# A nanobody against a fungal cytochrome b5 heme-binding domain

The target is a cytochrome b5 heme-binding domain-containing protein from fungi.

Target sequence: MSAPVHPNSIPANDVKLAPPKADPFTPAALKQYDGTDASKPVYVAVKGTVFDVSNKRDAYGPGGNYHVYAGKDGSRGLALSSLEPADAVSRYSDLDQDKLKKLDEWYQFFEKRYNIVGKVQDA

Starting nanobody, numbered sequentially along the chain: QVQLVESGGGLVQAEGSLRLSCLVSGDDIEFAILGWYRQAPGKQREFVARIIAGDSTKYADSVRGRFTISKDNSKKTLYLQMGSLQPEDTAVYYCRLTQRGVYWGQGTQVTVSS

Predicted structure:
Amino acid sequence: MSAPVHPNSIPANDVKLAPPKADPFTPAALKQYDGTDASKPVYVAVKGTVFDVSNKRDAYGPGGNYHVYAGKDGSRGLALSSLEPADAVSRYSDLDQDKLKKLDEWYQFFEKRYNIVGKVQDA
Amino acid sequence: QVQLVESGGGLVQAEGSLRLSCLVSGDDIEFAILGWYRQAPGKQREFVARIIAGDSTKYADSVRGRFTISKDNSKKTLYLQMGSLQPEDTAVYYCRLTQRGVYWGQGTQVTVSS
Repeated sequence: MSAPVHPNSIPANDVKLAPPKADPFTPAALKQYDGTDASKPVYVAVKGTVFDVSNKRDAYGPGGNYHVYAGKDGSRGLALSSLEPADAVSRYSDLDQDKLKKLDEWYQFFEKRYNIVGKVQDA
Repeated sequence: QVQLVESGGGLVQAEGSLRLSCLVSGDDIEFAILGWYRQAPGKQREFVARIIAGDSTKYADSVRGRFTISKDNSKKTLYLQMGSLQPEDTAVYYCRLTQRGVYWGQGTQVTVSS
């Protein structure tokens, strides 16, 4: 049995990732993983892909700098380099190429660090 | 206990360059909100630049294109590369960290001579 990985000390290049899962999450189901329930993992969706960010609960849970993204697809906010709650929404197709490139960089940032646990679906 | 120490300020001629550093001790900085602010004599402290995880940045309009914020997570250091400096950039520059609280450095003086 391996020891638990310490969530705040893992460099991106040392992270061990599980194979991607494809479980569906409606927006309502995803919201239950916003970190407010300590018995549940914390999820963040980026470009419709749901990532398990539980090893960074300090960042994404209540009181964390990135809590605005927890339990939702806040891709627009990531594209805008914004931590404003009003920007943490999923629509981004109207953004210019520089913003879309930033969003792709964020997707790659998540992809290198966090397990993929599913995909966002409409209700 | 989180502490921030700025360095790299000094006297520089107009159109010159400086690089400021802010060493953070007492916490990891990767997911912190890190920024530079400045305060000229008799003025309110104003935002200069901010960097967050993923190297996502924002700049005040007055410095965009001239200043570059960056960080090194392993060295726990925030940087501000300042180019094309003008007398109006003269100020005390402060680094700021937000992570479960707000922390400020003591400031470093930048003086740009005309």

Every structure and binding outcome here comes from computation rather than experiment.

## CDR2 near the target's Trp106 and Ser81

Would the A53I mutant outcompete the parent sequence for the target? No, it is predicted to lose by a wide margin. The binder's Ala53 makes a backbone hydrogen bond to the target's Tyr66 and rests against Tyr66 and Trp106. Isoleucine keeps these contacts and adds Phe109, but the binder's Phe31 loses Phe109 and its Ile52 loses Trp106. Despite small gains elsewhere, the larger side chain seems to crowd out its neighbours.

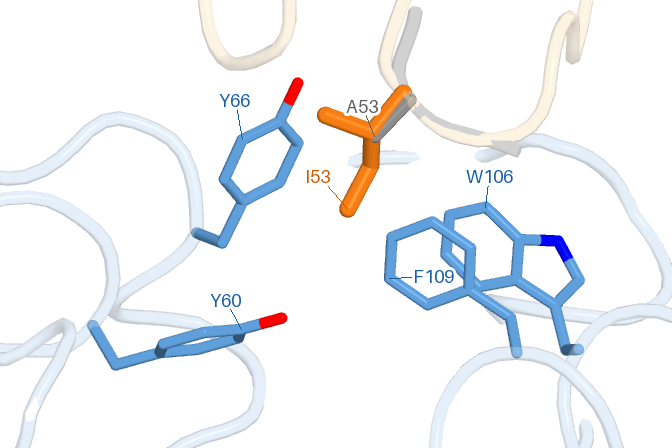
A53I with the target's Tyr66, Trp106 and Phe109; in the close-ups the old side chain is gray, the new one orange and target residues blue. Throughout, dashed lines are the polar contacts of just the one model drawn; the text goes by what most predictions agree on, which may be fewer bonds.

Is the G54W mutant a stronger binder than the parent sequence? No, it is predicted to be much weaker. The binder's Gly54 only grazes the target's Lys102, Trp106 and Phe109. Tryptophan lies against Tyr66, Leu78, Trp106 and Phe109, but the nanobody shifts. Its Glu30 loses a salt bridge to the target's Arg113, and its Ile52 and Ala53 leave Trp106. The ring is probably too large for the original pose.

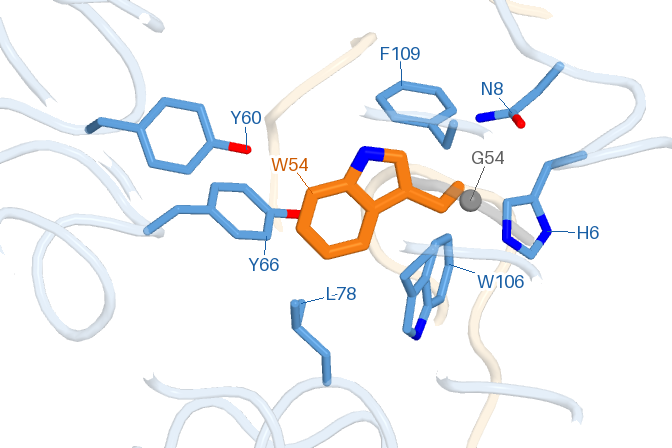
G54W with the target's Tyr66, Leu78, Trp106 and Phe109.

Does S56L damage binding? It does, severely, in the prediction. The binder's Ser56 hydrogen-bonds to the target's Ser81 and touches Trp106. Leucine still touches Trp106 but has no hydroxyl to offer Ser81, suggesting that a small polar group matters more here than added hydrophobic surface.

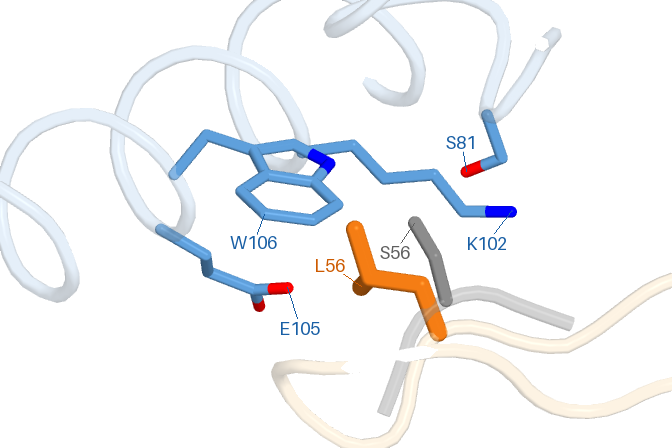
S56L with the target's Ser81, Lys102, Glu105 and Trp106.

Does K58I make the nanobody a weaker binder? No, it is predicted to bind more strongly. At binder position 58, lysine and isoleucine both sit against the target's Ser81, and in the mutant the binder's Phe31 gains a backbone hydrogen bond to the target's Tyr66. A compact, uncharged side chain may settle here more easily than a long, flexible one, though the contacts explain little. K58I becomes part of the parent sequence.

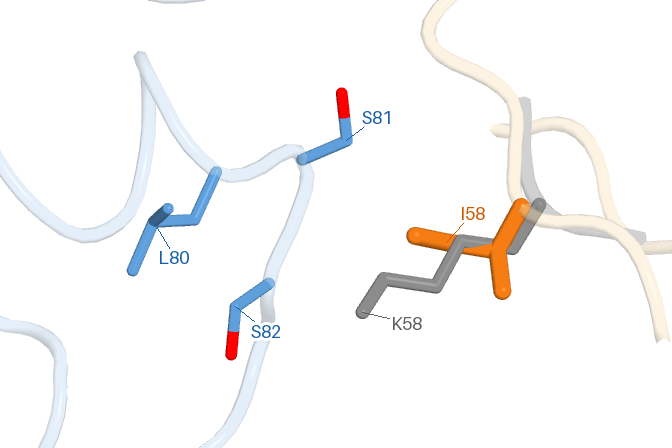
K58I with the target's Leu80, Ser81 and Ser82.

## CDR3 and CDR1 near the target's Asn65

Would the Q99N mutant outcompete the parent sequence? Plausibly not; the two are predicted to be evenly matched. The binder's Gln99, in CDR3, hardly reaches the target's Asn65, and the same is true of the shorter asparagine. Shortening so peripheral an amide apparently changes little, and the parent keeps glutamine.

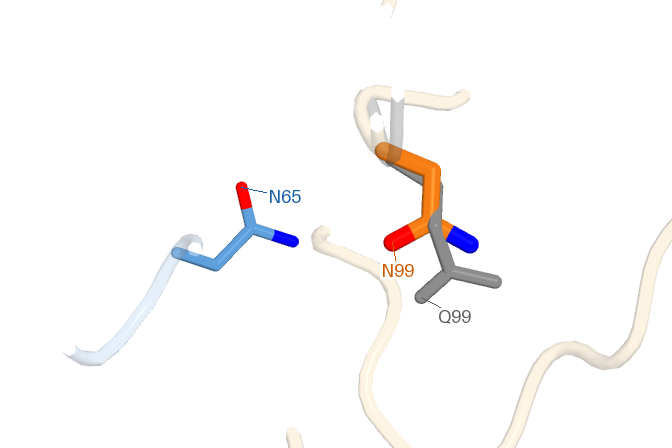
Q99N with the target's Asn65.

Is the F31I mutant a stronger binder than the parent sequence? No, it is expected to be far weaker. The binder's Phe31, in CDR1, nestles among the target's Lys56, Ala59, Tyr66 and Phe109, while its backbone hydrogen-bonds to Asn65 and Tyr66. With isoleucine, no reliable binding pose emerges. Hydrophobicity alone seems insufficient, perhaps because a short, branched side chain cannot fill the space of a flat ring.

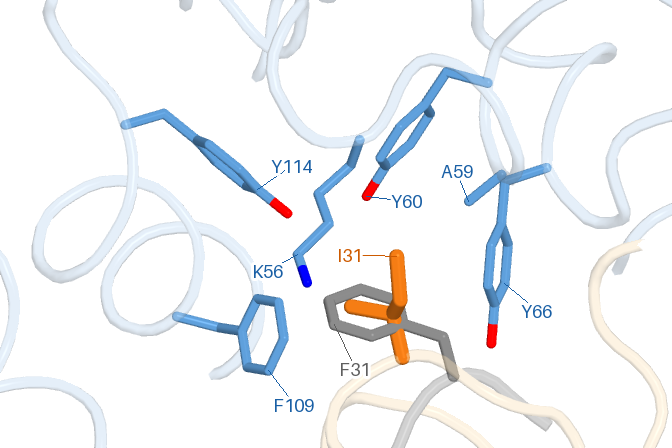
F31I with the target's Lys56, Ala59, Tyr66 and Phe109.

Does F31Y damage binding? It doesn't; predicted binding is stable. Tyrosine preserves the packing and backbone hydrogen bonds of the binder's Phe31, and it also touches the target's Tyr60 and hydrogen-bonds to Tyr114. These additions bring no clear advantage, which suggests that the shared aromatic ring does the work. The parent keeps phenylalanine.

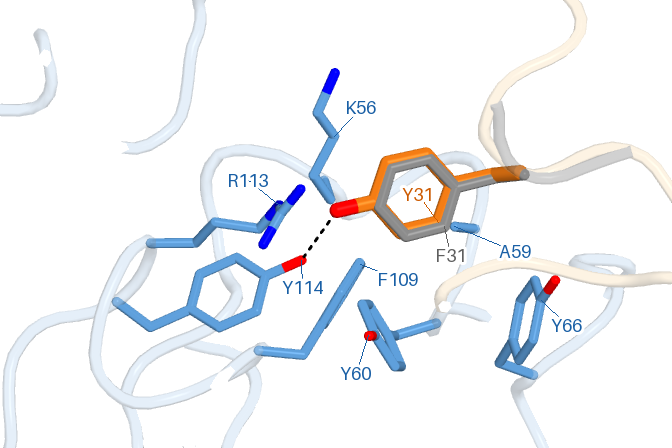
F31Y with the target's Tyr60, Tyr66, Phe109 and Tyr114.

## The target's Ser81 loop and Asp58

Does I58Y make the nanobody a weaker binder? Yes, much weaker, according to the prediction. Like the binder's Ile58, tyrosine lies against the target's Ser81, and it adds hydrogen bonds to the backbone of Ser81 and Ser82. However, the pose moves: the binder's Arg50 loses its hydrogen bond to the Ser81 backbone, Phe31 loses its bond to Tyr66, and Ala53 leaves Trp106. Accommodating the ring appears to cost more than its new bonds return.

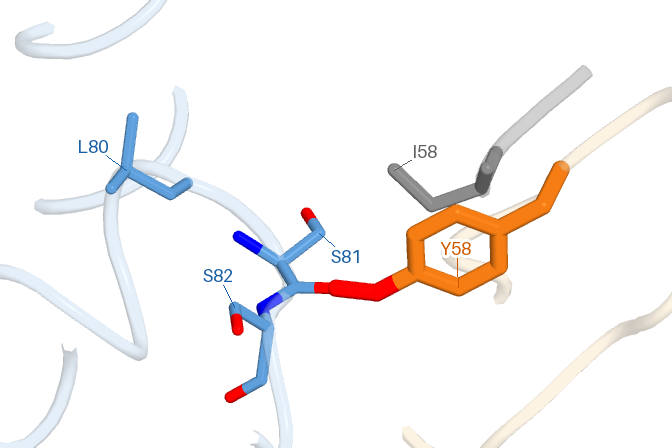
I58Y with the target's Leu80, Ser81 and Ser82.

Would the R100G mutant outcompete the parent sequence? No, it is expected to lose badly. The binder's Arg100, in CDR3, only brushes the target's Asp58, yet the glycine mutant cannot be placed on the target with confidence. So faint a contact does not explain the loss. Glycine may loosen the loop, or a positive charge near Asp58 may help from a distance.

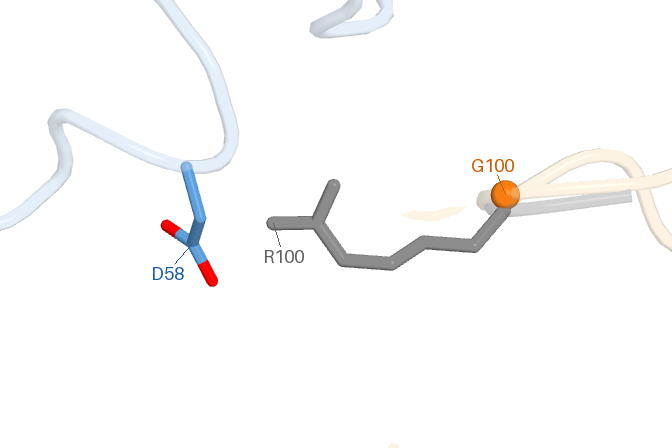
R100G, overlaid on the parent's pose, with the target's Asp58.

## CDR2 between the target's Tyr66 and Trp106

Is the G54V mutant a stronger binder than the parent sequence? Yes, it is predicted to be stronger. Where the binder's Gly54 made only glancing contact, valine packs against the target's helical residues Glu105, Trp106 and Phe109. The backbones of the binder's Val54 and Asp55 both gain hydrogen bonds to the target's Lys102, although its Ser56 stops packing against Trp106. Valine seems large enough to fill the gap without displacing the nanobody as tryptophan does. G54V joins K58I in the parent sequence.

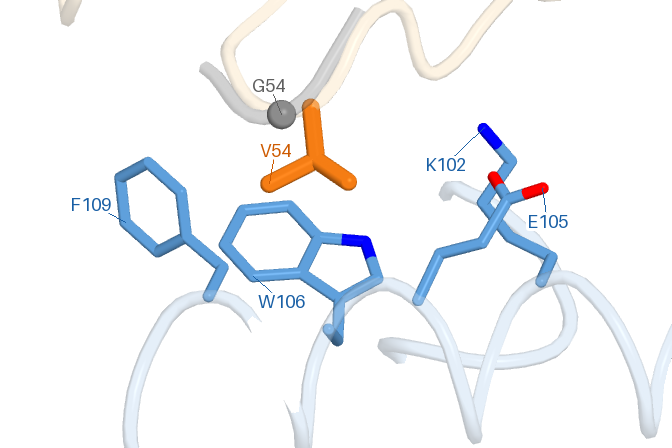
G54V with the target's Lys102, Glu105, Trp106 and Phe109.

Does S56D damage binding? It does; modelled binding suffers greatly. In the current parent, the binder's Ser56 touches the target's Ser81 and hydrogen-bonds to Trp106. Aspartate bonds to Ser81 instead and contacts Lys102, while the binder's Glu30 gains a salt bridge to the target's Lys56. However, the binder's Ile52 comes away from Tyr66 and Leu83, and Phe31 loses its bond to Tyr66. With leucine also faring poorly, this spot probably needs something both small and neutral.

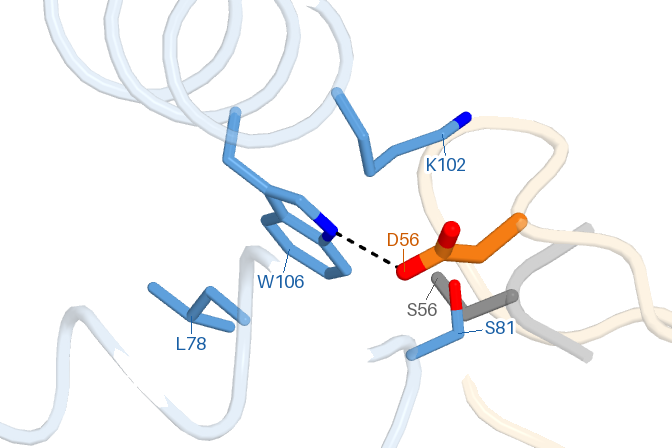
S56D with the target's Leu78, Ser81, Lys102 and Trp106.

Does I52R make the nanobody a weaker binder? Yes, it is predicted to be far weaker. The binder's Ile52 makes hydrophobic contact with the target's Tyr66 and Leu83, whereas the arginine mutant yields no trustworthy pose. A long, charged side chain is likely a poor match for this nonpolar patch.

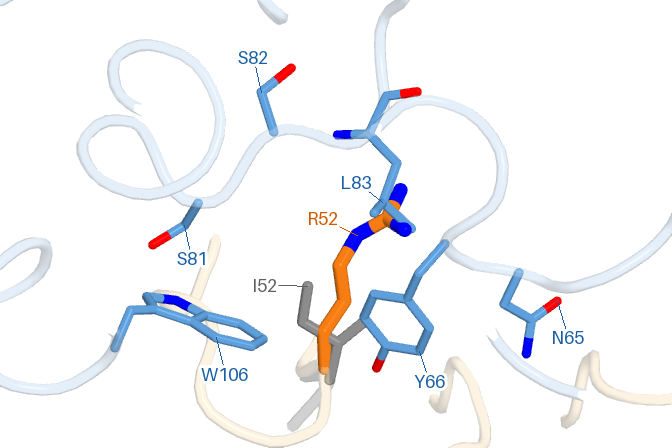
I52R, overlaid on the parent's pose, with the target's Tyr66, Leu83 and Trp106.

Would the A53W mutant outcompete the parent sequence? No, the prediction puts it far behind. Tryptophan retains the contacts of the binder's Ala53 with the target's Tyr66 and Trp106 and extends to Tyr69, Leu78 and Leu83, but the nanobody moves. New polar contacts form at the binder's Asp55 and Ser56, while its Ile33 leaves Leu83, Arg50 loses its bond to Ser81, and Val54 loses its bond to Lys102. As with isoleucine, extra bulk seems to come at the neighbours' expense.

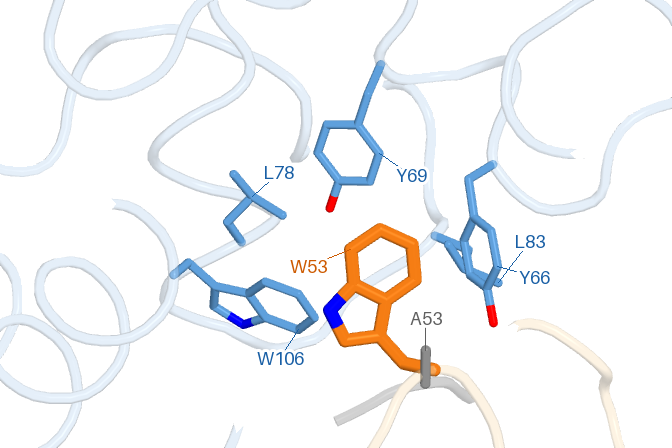
A53W with the target's Tyr66, Tyr69, Leu78, Leu83 and Trp106.

## The target's Tyr66 and its surroundings

Is the F31K mutant a stronger binder than the parent sequence? No, its predicted binding is much weaker. Replacing the binder's Phe31 with lysine leaves no dependable pose. Lysine lacks the ring that lies against the target's Tyr66 and Phe109, and its positive charge may be unwelcome near the target's Lys56 and Arg113.

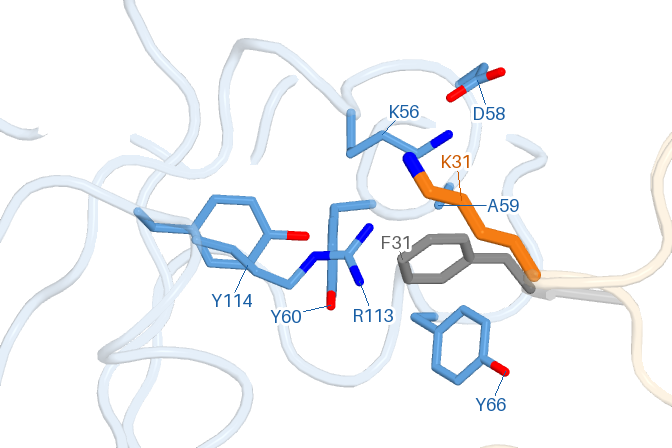
F31K, overlaid on the parent's pose, with the target's Lys56, Tyr60, Tyr66 and Arg113.

Does F31Q damage binding? It does, and the computed loss is large. Glutamine at binder position 31 still contacts the target's Tyr66 and Phe109 and adds a hydrogen bond to Tyr114, but it gives up Lys56, Ala59 and the backbone bond to Asn65. The binder's Ala53 also trades packing on Tyr66 for Phe109. Tyrosine makes a bond to Tyr114 without such losses, again pointing to the aromatic ring as the important feature.

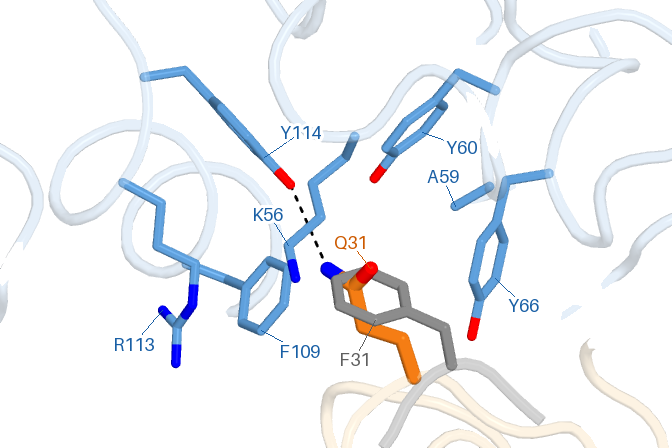
F31Q with the target's Lys56, Ala59, Tyr66, Phe109 and Tyr114.

Does I52T make the nanobody a weaker binder? Yes, it is expected to be much weaker. Threonine is branched like the binder's Ile52, but it is smaller and polar, and no convincing pose is found for this mutant. Together with the arginine result, this suggests that the target's Tyr66 and Leu83 need a well-fitting hydrophobic partner.

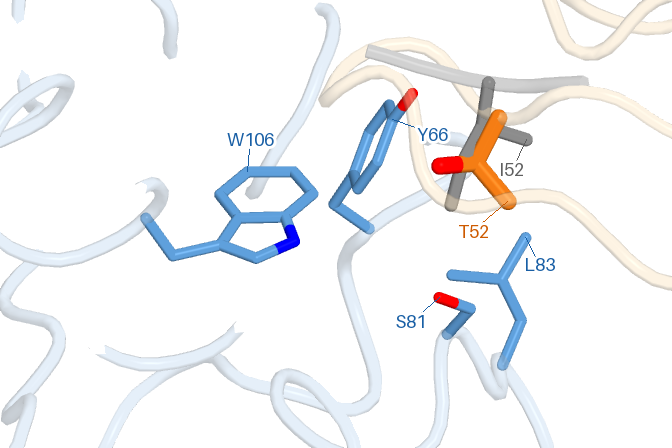
I52T, overlaid on the parent's pose, with the target's Tyr66, Ser81, Leu83 and Trp106.

Would the R100K mutant outcompete the parent sequence? Plausibly not; their predicted binding is about equal. Lysine, like the binder's Arg100, makes only marginal contact with the target's Asp58. Its success where glycine falls short could reflect either the retained charge or simply the presence of a side chain that steadies the loop. The parent keeps arginine.

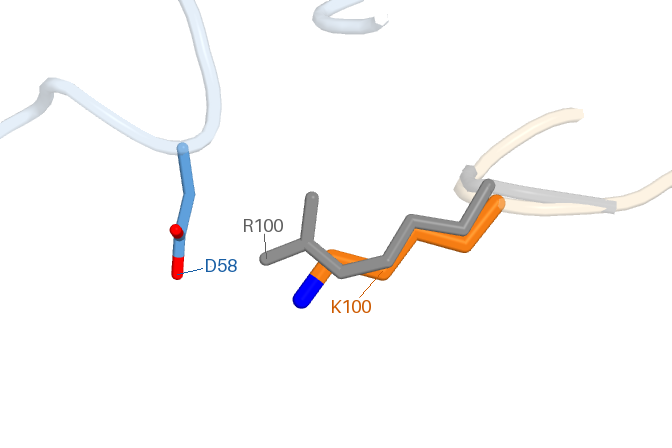
R100K with the target's Asp58.

## The whole interface

The best design carries G54V and K58I, both in CDR2. It has a confidently modelled interface and is predicted to bind far better than the starting nanobody.

Final sequence: QVQLVESGGGLVQAEGSLRLSCLVSGDDIEFAILGWYRQAPGKQREFVARIIAVDSTIYADSVRGRFTISKDNSKKTLYLQMGSLQPEDTAVYYCRLTQRGVYWGQGTQVTVSS

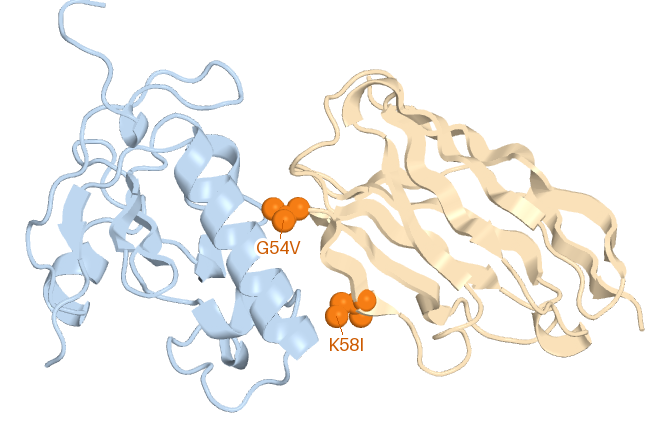
The final complex, with the target pale blue, the binder pale orange and the side chains that differ from the start shown as orange spheres.

The predictions favor a binder that fits closely around the target's Tyr66, Leu83, Trp106 and Phe109. On the binder, that means an aromatic ring at position 31, either phenylalanine or tyrosine, a hydrophobic isoleucine at 52 and a small alanine at 53. Position 54 benefits from valine against the target's helix, position 56 suits a small, neutral serine, and position 58 prefers a compact isoleucine beside the target's Ser81. In CDR3, position 99 accepts either amide, and position 100 accepts arginine or lysine.

The favored design also retains the binder's Glu30 salt bridge to the target's Arg113, along with hydrogen bonds from Arg50 to Ser81 and from Thr98 to Asn65, although these binder positions are untested by mutation.

The predictions argue against non-aromatic residues at 31, polar or charged ones at 52, extra bulk at 53, leucine or aspartate at 56, and glycine at 100. They also disfavor large rings at 53, 54 and 58, which make new contacts of their own but shift the nanobody and break contacts it already has.